# Tuning an antibody Fv against the acetolactate synthase 2 small subunit

The target, the acetolactate synthase 2 small subunit from Pasteurellaceae (possibly one domain of it): MTQTEMTIVANHRPEVLERILRVVRHRGFSVTRMKMLLENEKVWLDLTVIGERDVCRLVNQVAKLFDVVDVTCESCE

The starting Fv: VH: QVQLVQSGAEVKKPGSSVKVSCKASGGNFDYHWMSWVRQAPGQGLEYLGEVLHFNGETNYNKKFKGRVTITADKSTSTAYMELSSLRSEDTAVYYCARSLPRFTSPEVTMNYWGQGTMVTVSS VL: DVVMTQSPLSLPVTLGQPASISCRSSQSLLDSKGYNQLNWFQQRPGQSPRRLIYKASNRASGVPDRFSGSGSGTDFTLKISRVEAEDVGVYYCMQGLHLPATFGQGTKLEIK

Modelled complex:
């Protein structure tokens, strides 16, 4: 299984972290590392995920979430 | 597609200052660090420092501390590098380069590069 | 500052033959997550640098598979399995883990 890092910036809402993690699980990925920082009313989330499916489709799904303002994944460009 | 477009070439006298701009387009810019790198004619690459557009936070190469000022204008997606007290050895091509988003202990990655800005310092 | 040392500094190669460039850092580039944070850049004549390899062994998007990276800790290698005319240029290793970011001296690849 391939490990992939992504950085997510989101609006600070009570449910935003749960929504992100639910999408990750639903797409068949597991989180192996997570770091979160709250700064200037934004949530900065550094995730490492592992799975057998196309991680770039996961990135696209996370980017569609209402409170997610930016998603960056190096292997997805 | 991410594109970084820099301001045009400049000719400056010793002792003056230069301010180079780097405008980003084709992606979200706010949450990425913008690095500045220079290359003297026929020489290698040298990191000057970086800025995070989101909050204006900077890191500087201590070699240039006191002479380099790096800033960002979030509303125009433009980063600036100003080098003061210019000397002839500051003649170089100056590049901006965008790194991945980081928050603590950031890694400089320089995924995308601008076209470069030639700055010539001569009497 | 972390010193990055490349060898060779000049690399004449016959078309279609392999090429290999070495990079040594004065400090370990292994990060707390277990990644080797070593980058390789290509600068073609008259152009800006472009990233070829990240995290020591991963090709950046659009980079041909004839380019490969390897190594860990302080010793890294960039290989080109079959050199093509478009590969002419200067190759740099870079570390961005220990600020300030630092580059190797560059290796000029030429077709002989």
């Amino acid at each position: 299984m391939t490990q992939t890092e992504m950085t997510i910036v989101a609006n600070h809402r009570p449910e935003v972290l749960e929504r992100i993690l639910r999408v990750v699980r639903h797409r068949g990925f597991s989180v192996t590392r997570m770091k979160m920082l709250l700064e200037n009313e934004k949530v900065w989330l550094d995730l490492t995920v592992i799975g057998e499916r196309d991680v770039c489709r996961l990135v696209n799904q996370v980017a569609k979430l209402f409170d997610v303002v930016d998603v960056t994944c190096e292997s997805c460009e | 597609q991410v594109q970084l477009v820099q301001s045009g070439a400049e000719v400056k006298k010793p002792g003056s200052s230069v301010k180079v701009s780097c405008k980003a387009s084709g992606g979200n810019f706010d949450y990425h660090w913008m690095s500045w790198v220079r290359q003297a004619p026929g020489q290698g690459l040298e990191y000057l420092g970086e800025v995070l557009h989101f909050n204006g936070e900077t890191n500087y190469n201590k070699k240039f501390k006191g002479r380099v000022t790096i800033t960002a204008d979030k509303s125009t997606s433009t980063a600036y590098m100003e080098l003061s007290s210019l000397r002839s050895e500051d003649t170089a091509v100056y590049y901006c380069a965008r790194s991945l988003p980081r928050f603590t202990s950031p890694e400089v990655t320089m995924n995308y590069w601008g076209q470069g800005t030639m700055v010539t310092v001569s009497s | 500052d972390v010193v990055m040392t490349q060898s060779p500094l000049s690399l004449p190669v016959t078309l279609g033959q392999p090429a290999s460039i070495s990079c040594r850092s004065s400090q370990s580039l292994l990060d707390s997550k277990g990644y080797n944070q070593l980058n390789w850049f290509q600068q073609r004549p008259g152009q800006s640098p472009r990233r070829l390899i990240y995290k020591a062994s991963n090709r950046a998007s659009g980079v041909p598979d004839r380019f490969s990276g390897s190594g860990s800790g302080t010793d890294f290698t960039l290989k080109i399995s079959r050199v093509e005319a478009e590969d002419v240029g200067v190759y740099y290793c870079m570390q961005g883990l220990h600020l300030p970011a630092t580059f190797g001296q560059g290796t000029k690849l030429e077709i002989k």

Binder residues carry H: for the heavy chain or L: for the light chain, and unprefixed residues belong to the target. Numbering is sequential along each chain, not by an antibody scheme.

The site lies mostly on β-strands. V9, L37, W44 and V69 offer nonpolar surface, which the starting design meets with H:Y31 and H:F103, while H:F54 rests on the loop residue N40. Charged side chains include the acidic E5, E39, D46, D70, E74 and E77 and the basic R33 and K35.

All structures and binding effects here are computed, not measured. Each trial mutates the parent, the best design so far.

## Trial 1: H:F54L, L:K55P

The variant with H:F54L and L:K55P shows a loss in predicted affinity. In the parent, H:F54 touches N40, and L:K55 forms salt bridges with E5 and E74. Proline cannot pair with either acid and may distort CDR-L2, but the variant has no reliable modelled structure to confirm this. The parent stays.

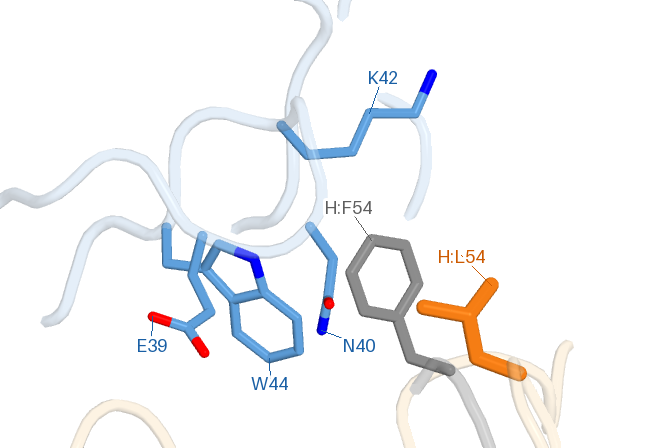
H:F54L near E39, N40, K42 and W44, with the old side chain in gray, the new in orange and target residues in blue. Throughout, dashed lines are the polar contacts of just the one model drawn; the description keeps to bonds found in a majority of the models.

## Trial 2: H:F103N, L:S32Q

For H:F103N with L:S32Q, the computed call is no real difference. H:F103 lies against K35, L37, W44, L45 and D46, whereas asparagine keeps only W44. L:Q32 loses serine's faint touch on R33, and H:H32 gains T72. The contacts do not explain why so much lost packing costs so little. Neither mutation is kept.

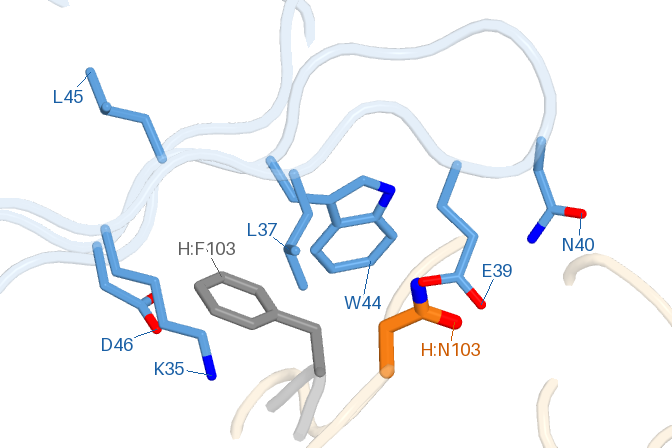
H:F103N beside K35, L37, W44 and D46.

## Trial 3: H:P101A, H:F103L, L:S32D

Once H:P101A, H:F103L and L:S32D are made, the modelled interaction is greatly strengthened. L:D32 forms a salt bridge and a backbone hydrogen bond with R33, which serine only grazes. Neighbouring L:K33 no longer holds its positive charge close to R33, though it also loses its bridges to E5 and D46.

In CDR-H3, H:L103 keeps L37 and W44 and trades K35, L45 and D46 for E39, while H:A101 gives up proline's contacts with T7 and T72. Better charge matching at R33 may contribute, but no mutation is tested alone. All three carry forward.

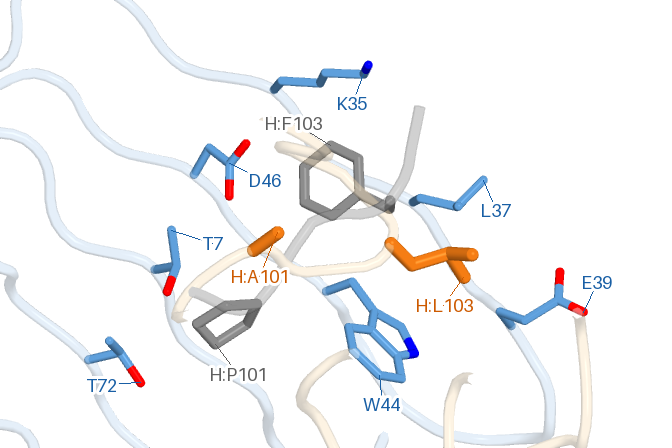
H:F103L and H:P101A with T7, L37, E39, W44 and T72.

## Trial 4: H:Y31N, H:F54R, H:S105D

For the H:Y31N, H:F54R and H:S105D variant, predicted affinity declines sharply. The H:Y31 ring spans V9, W44, V69 and D70, but asparagine reaches only W44. H:R54 keeps W44 and pairs with E39, yet leaves N40 and K42. H:D105 finds no stable partner and puts an acid where serine skims T7 and the acidic D46. Lost aromatic packing probably outweighs the new salt bridge. The parent stays.

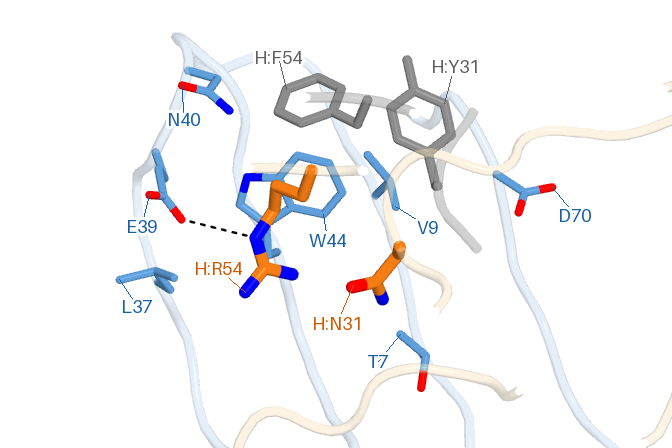
H:Y31N and H:F54R with V9, E39, N40, W44 and D70.

## Trial 5: H:L100F, H:T104S, L:K33Y

With H:L100F, H:T104S and L:K33Y, the Fv is expected to bind far more loosely. H:T104 hydrogen-bonds to K35 and D46 and sits against L37 and W44. Serine, just a methyl group smaller, merely brushes K35 and D46, suggesting that the methyl helps seat this residue. L:Y33 keeps E5 and R33 but loses a backbone hydrogen bond to Q3, and H:F100 covers T72, E74 and E77 as leucine does. Nothing carries forward.

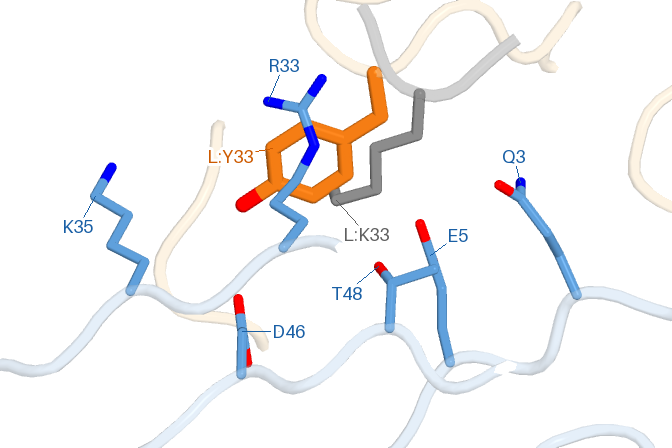
L:K33Y near Q3, E5 and R33.

## Trial 6: H:F54N, H:N111L

H:F54N with H:N111L is predicted to be detrimental relative to the parent. Asparagine replaces the ring's packing against N40, K42 and W44 with a marginal touch on N40. H:L111 makes fuller contact with E77 but offers that acid no polar group. H:T104 also loses L37 and its bond to D46, so the cost may extend beyond the mutated positions. The parent stays.

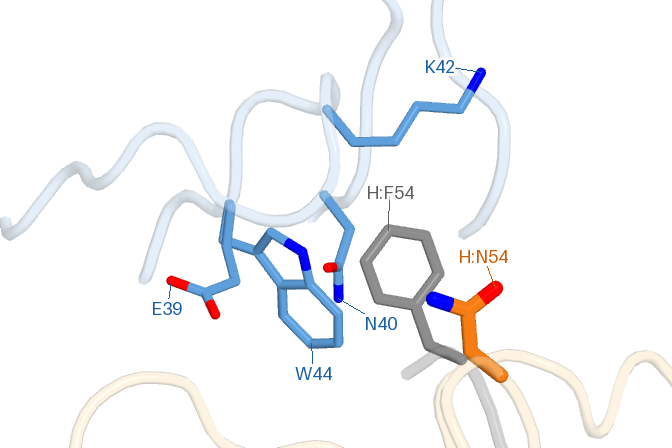
H:F54N beside E39, N40, K42 and W44.

## Trial 7: H:F54L, L:S61R

Combining H:F54L and L:S61R gives a loss in predicted affinity. Although hydrophobic, H:L54 also leaves K42 and W44 and hardly reaches N40, so greasiness alone seems insufficient here. L:R61 exchanges serine's slight contact with E77 for a hydrogen bond to the C76 backbone, while L:K33 loses Q3 and E5. Both mutations are dropped.

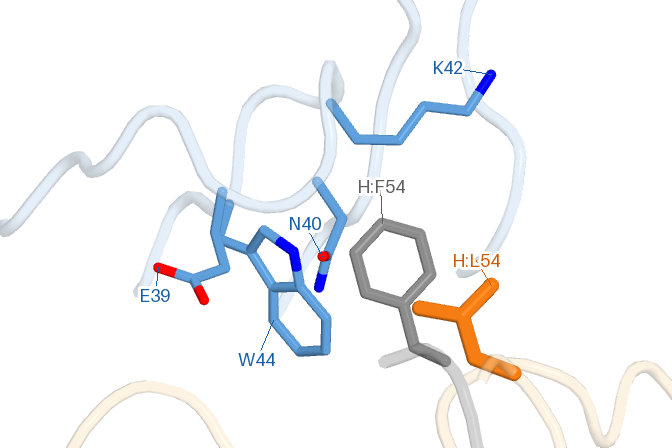
H:F54L with E39, N40, K42 and W44.

## Trial 8: H:L100R, H:R102L, H:L103V

For H:L100R, H:R102L and H:L103V, the computed call is far worse. H:R102 hydrogen-bonds to T7 and T72, pairs with D70 and lies along T7, V9 and W44. Leucine, lacking arginine's reach and charge, only grazes W44. H:V103 keeps W44 but loses L37 and E39. H:R100 abandons T72, E74 and E77 to bond with T7 and D46, which apparently cannot compensate. The parent stays.

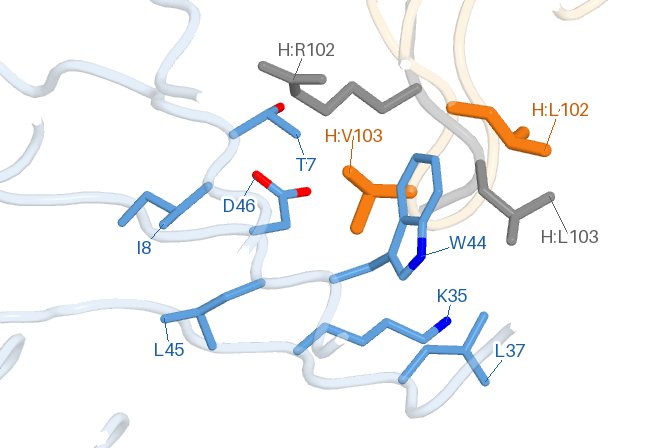
H:R102L and H:L103V with T7, L37, W44 and D46.

## Trial 9: H:T104Q, L:Y35R

Once H:T104Q and L:Y35R are made, the modelled interaction is severely undermined. Like serine, the longer H:Q104 loses threonine's hydrogen bonds and packing, retaining only faint contact with K35 and D46. L:Y35 both touches and hydrogen-bonds to Q3 and E5, whereas arginine offers only a salt bridge to E5. A complementary charge seems a poor substitute for close fit. Neither is kept.

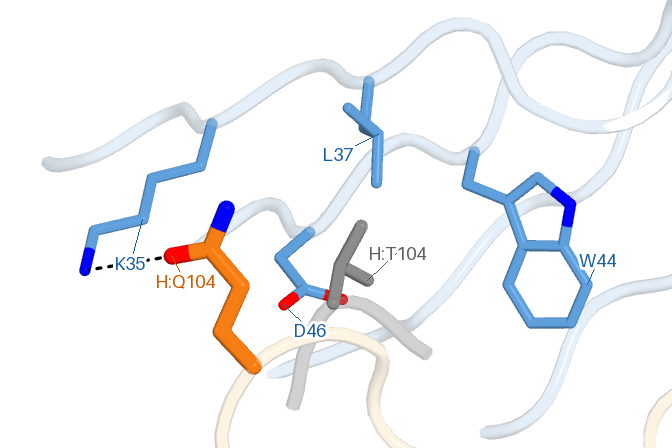
H:T104Q beside K35, L37, W44 and D46.

## Trial 10: H:D30E, H:S99G, H:L100N

For the H:D30E, H:S99G and H:L100N variant, predicted affinity improves. H:N100 replaces leucine's packing against T72, E74 and E77 with a hydrogen bond to E74, plausibly a better match for this acidic patch.

Heavy positions 30 and 99 have no lasting target contact before or after, although glycine may let CDR-H3 settle differently. Elsewhere, H:F54 and H:N55 engage E39 and H:A101 meets T7, while H:T104 loses its bond to D46. This variant becomes the parent.

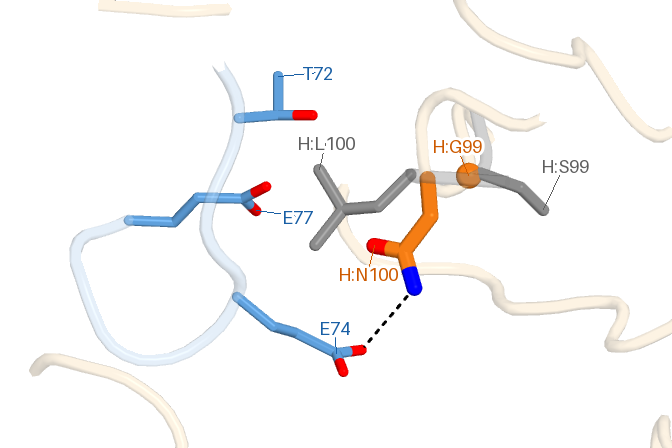
H:L100N and H:S99G with T72, E74 and E77.

## Trial 11: H:N100M, H:L103F, H:T104S

With H:N100M, H:L103F and H:T104S, the Fv is expected to bind more loosely. Methionine touches T72, C73 and E74 but forfeits the hydrogen bond to E74. H:F103 regains K35 and D46 at the expense of E39, and H:S104 loses threonine's hold on K35 and L37. The added packing apparently fails to repay the lost hydrogen bonds. The parent stays.

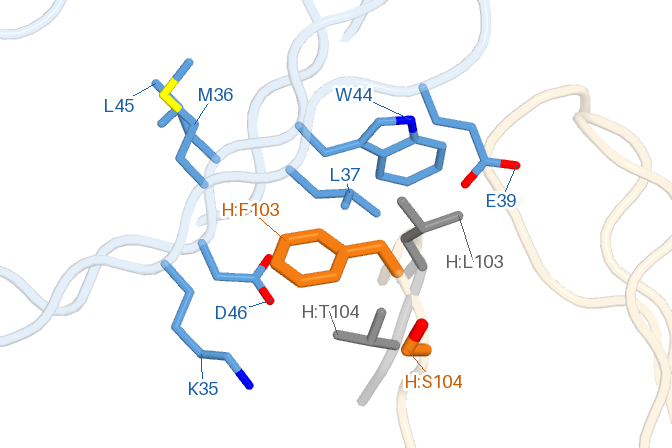
H:L103F and H:T104S with K35, L37, E39, W44 and D46.

## Trial 12: H:Y31T, H:R98A, L:K33S

H:Y31T, H:R98A and L:K33S together are predicted to be highly detrimental. In the parent, H:Y31 covers V9, W44, V69 and D70, L:K33 pairs with E5 and touches R33, and H:R98 skims E77. Shortening all three plausibly strips away support, but the variant's placement is too uncertain to read new contacts. Nothing carries forward.

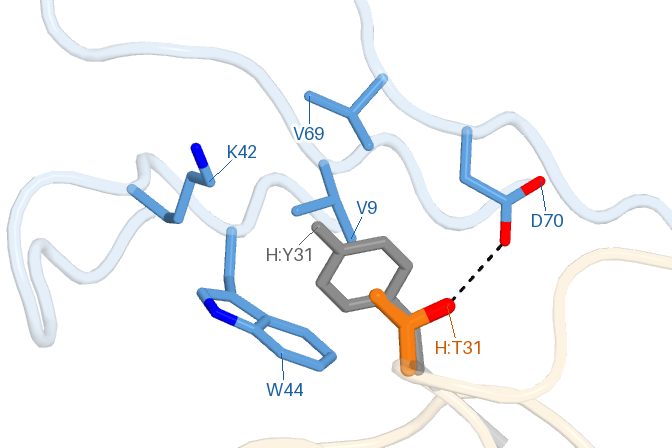
H:Y31T near V9, W44, V69 and D70.

## Trial 13: H:Y31V, H:L103Y

The variant with H:Y31V and H:L103Y shows a large loss in predicted affinity. Valine retains V9, W44 and D70 but misses V69. H:Y103 keeps leucine's partners and adds a hydrogen bond to E39. These modest changes hardly explain so large a loss. Knock-on effects may matter, since H:F54 loses E39 and W44, and H:H32 loses T72. The parent stays.

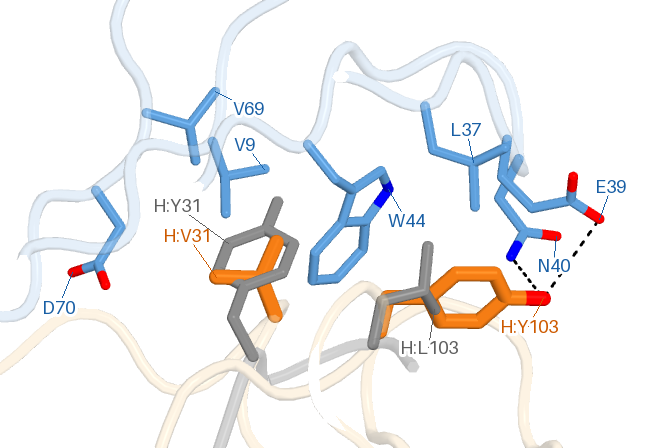
H:Y31V and H:L103Y with V9, L37, E39, W44 and V69.

## Trial 14: H:N28Y, H:F54W

For H:N28Y with H:F54W, the computed call is far worse. H:Y28 rests against V69 and D70, which asparagine only brushes. H:W54 keeps N40, K42 and W44 but loses E39, and H:T104 slips off L37. Larger rings may disturb how the Fv sits, though the contacts leave the size of the drop unexplained. Both are discarded.

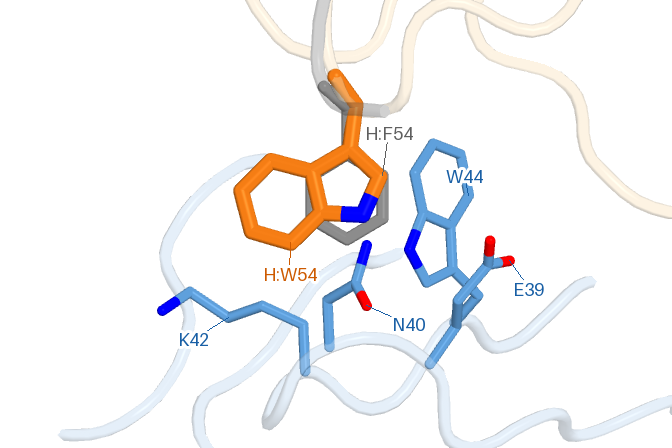
H:F54W beside E39, N40, K42 and W44.

## Trial 15: H:H32Y, H:Y112H, L:Y54N

Once H:H32Y, H:Y112H and L:Y54N are made, the modelled interaction is greatly weakened. H:Y32 keeps its packing against T72 and adds hydrogen bonds to D70 and T72. However, H:H112 loses tyrosine's hydrogen bond to E77, L:N54 swaps ring packing against E74 for a hydrogen bond, and H:T104 loses L37. The two original tyrosines may supply reach and surface that smaller side chains lack. The parent stays.

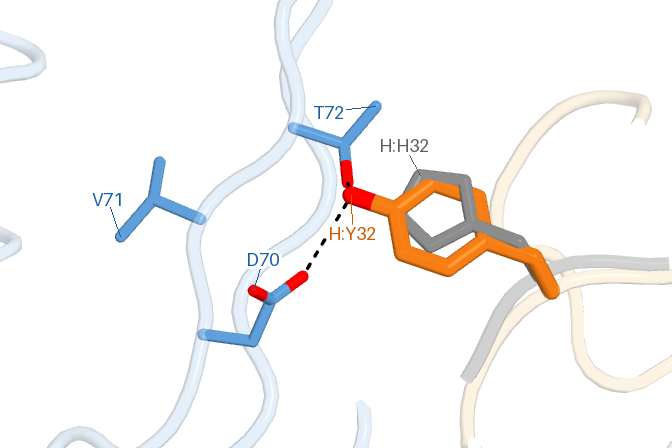
H:H32Y with D70, V71 and T72.

## Trial 16: H:H53A, H:E57N

For the H:H53A and H:E57N variant, predicted affinity improves. Neither CDR-H2 position contacts the target consistently, before or after, so direct contacts offer no explanation. Removing a negative charge might help against an acid-rich site, or alanine might ease the positioning of neighbouring H:F54. Both mutations carry forward.

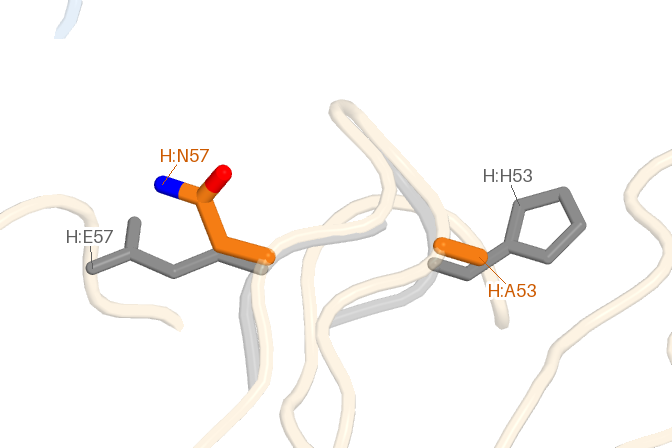
H:H53A and H:E57N, with no target residue close enough to be drawn.

## Trial 17: H:N28V, H:F54H, L:Y35Q

With H:N28V, H:F54H and L:Y35Q, the Fv is expected to bind more loosely. H:V28 keeps D70 but cannot make asparagine's hydrogen bond to the V69 backbone. L:Q35 loses tyrosine's bonds to Q3 and E5 and scarcely reaches E5. H:H54 still lies against N40, K42 and W44 and adds hydrogen bonds to E39 and N40, so the cost may come from the other mutations. The parent stays.

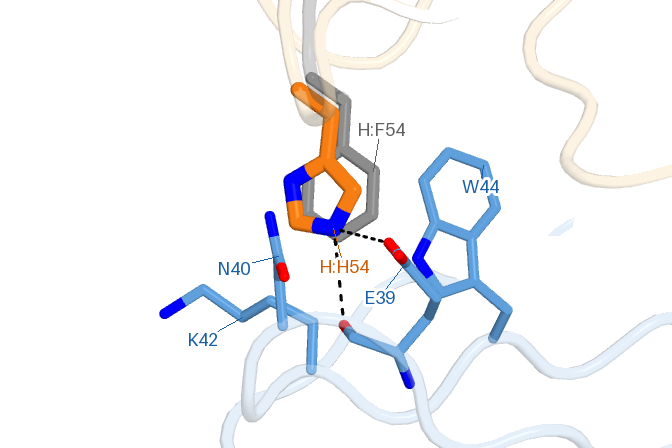
H:F54H beside E39, N40, K42 and W44.

## The resulting design

The best design comes from trial 16 and is predicted to bind far better than the start, with a confidently modelled interface. It carries H:D30E, H:H53A, H:E57N, H:S99G, H:L100N, H:P101A, H:F103L and L:S32D.

Its sequence: VH: QVQLVQSGAEVKKPGSSVKVSCKASGGNFEYHWMSWVRQAPGQGLEYLGEVLAFNGNTNYNKKFKGRVTITADKSTSTAYMELSSLRSEDTAVYYCARGNARLTSPEVTMNYWGQGTMVTVSS VL: DVVMTQSPLSLPVTLGQPASISCRSSQSLLDDKGYNQLNWFQQRPGQSPRRLIYKASNRASGVPDRFSGSGSGTDFTLKISRVEAEDVGVYYCMQGLHLPATFGQGTKLEIK

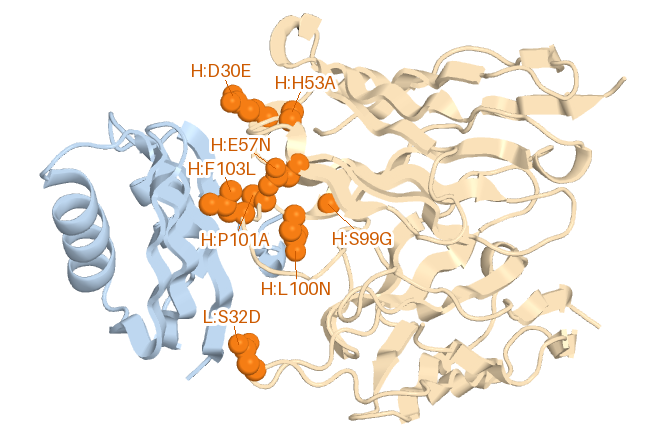
The final complex, with the target in pale blue, the binder in pale orange and side chains that differ from the start as orange spheres.

## What this target wants from a binder

Every trial combines mutations, so preferences at single positions are inferences.

Around W44, the predictions favor aromatic H:Y31 reaching V9 and V69, aromatic H:F54 along E39, N40 and K42, and mid-sized, aliphatic H:L103 against L37. Beside it, H:T104 supplies both a hydrogen bond to K35 and packing against L37.

On the charged patches, they favor well-placed polar groups. H:N100, L:R51 and L:K55 bond to E74, against which L:Y54 rests, while H:N111 and H:Y112 hydrogen-bond to E77. L:Y35 serves Q3 and E5, and acidic L:D32 sits by R33.

The predictions disfavor variants that shrink H:Y31, replace H:F54, H:T104 or L:Y35, remove the charge of H:R102 or L:K33, or put bulky residues at heavy position 100. An extra salt bridge or hydrogen bond often fails to pay when existing contacts are lost along with it.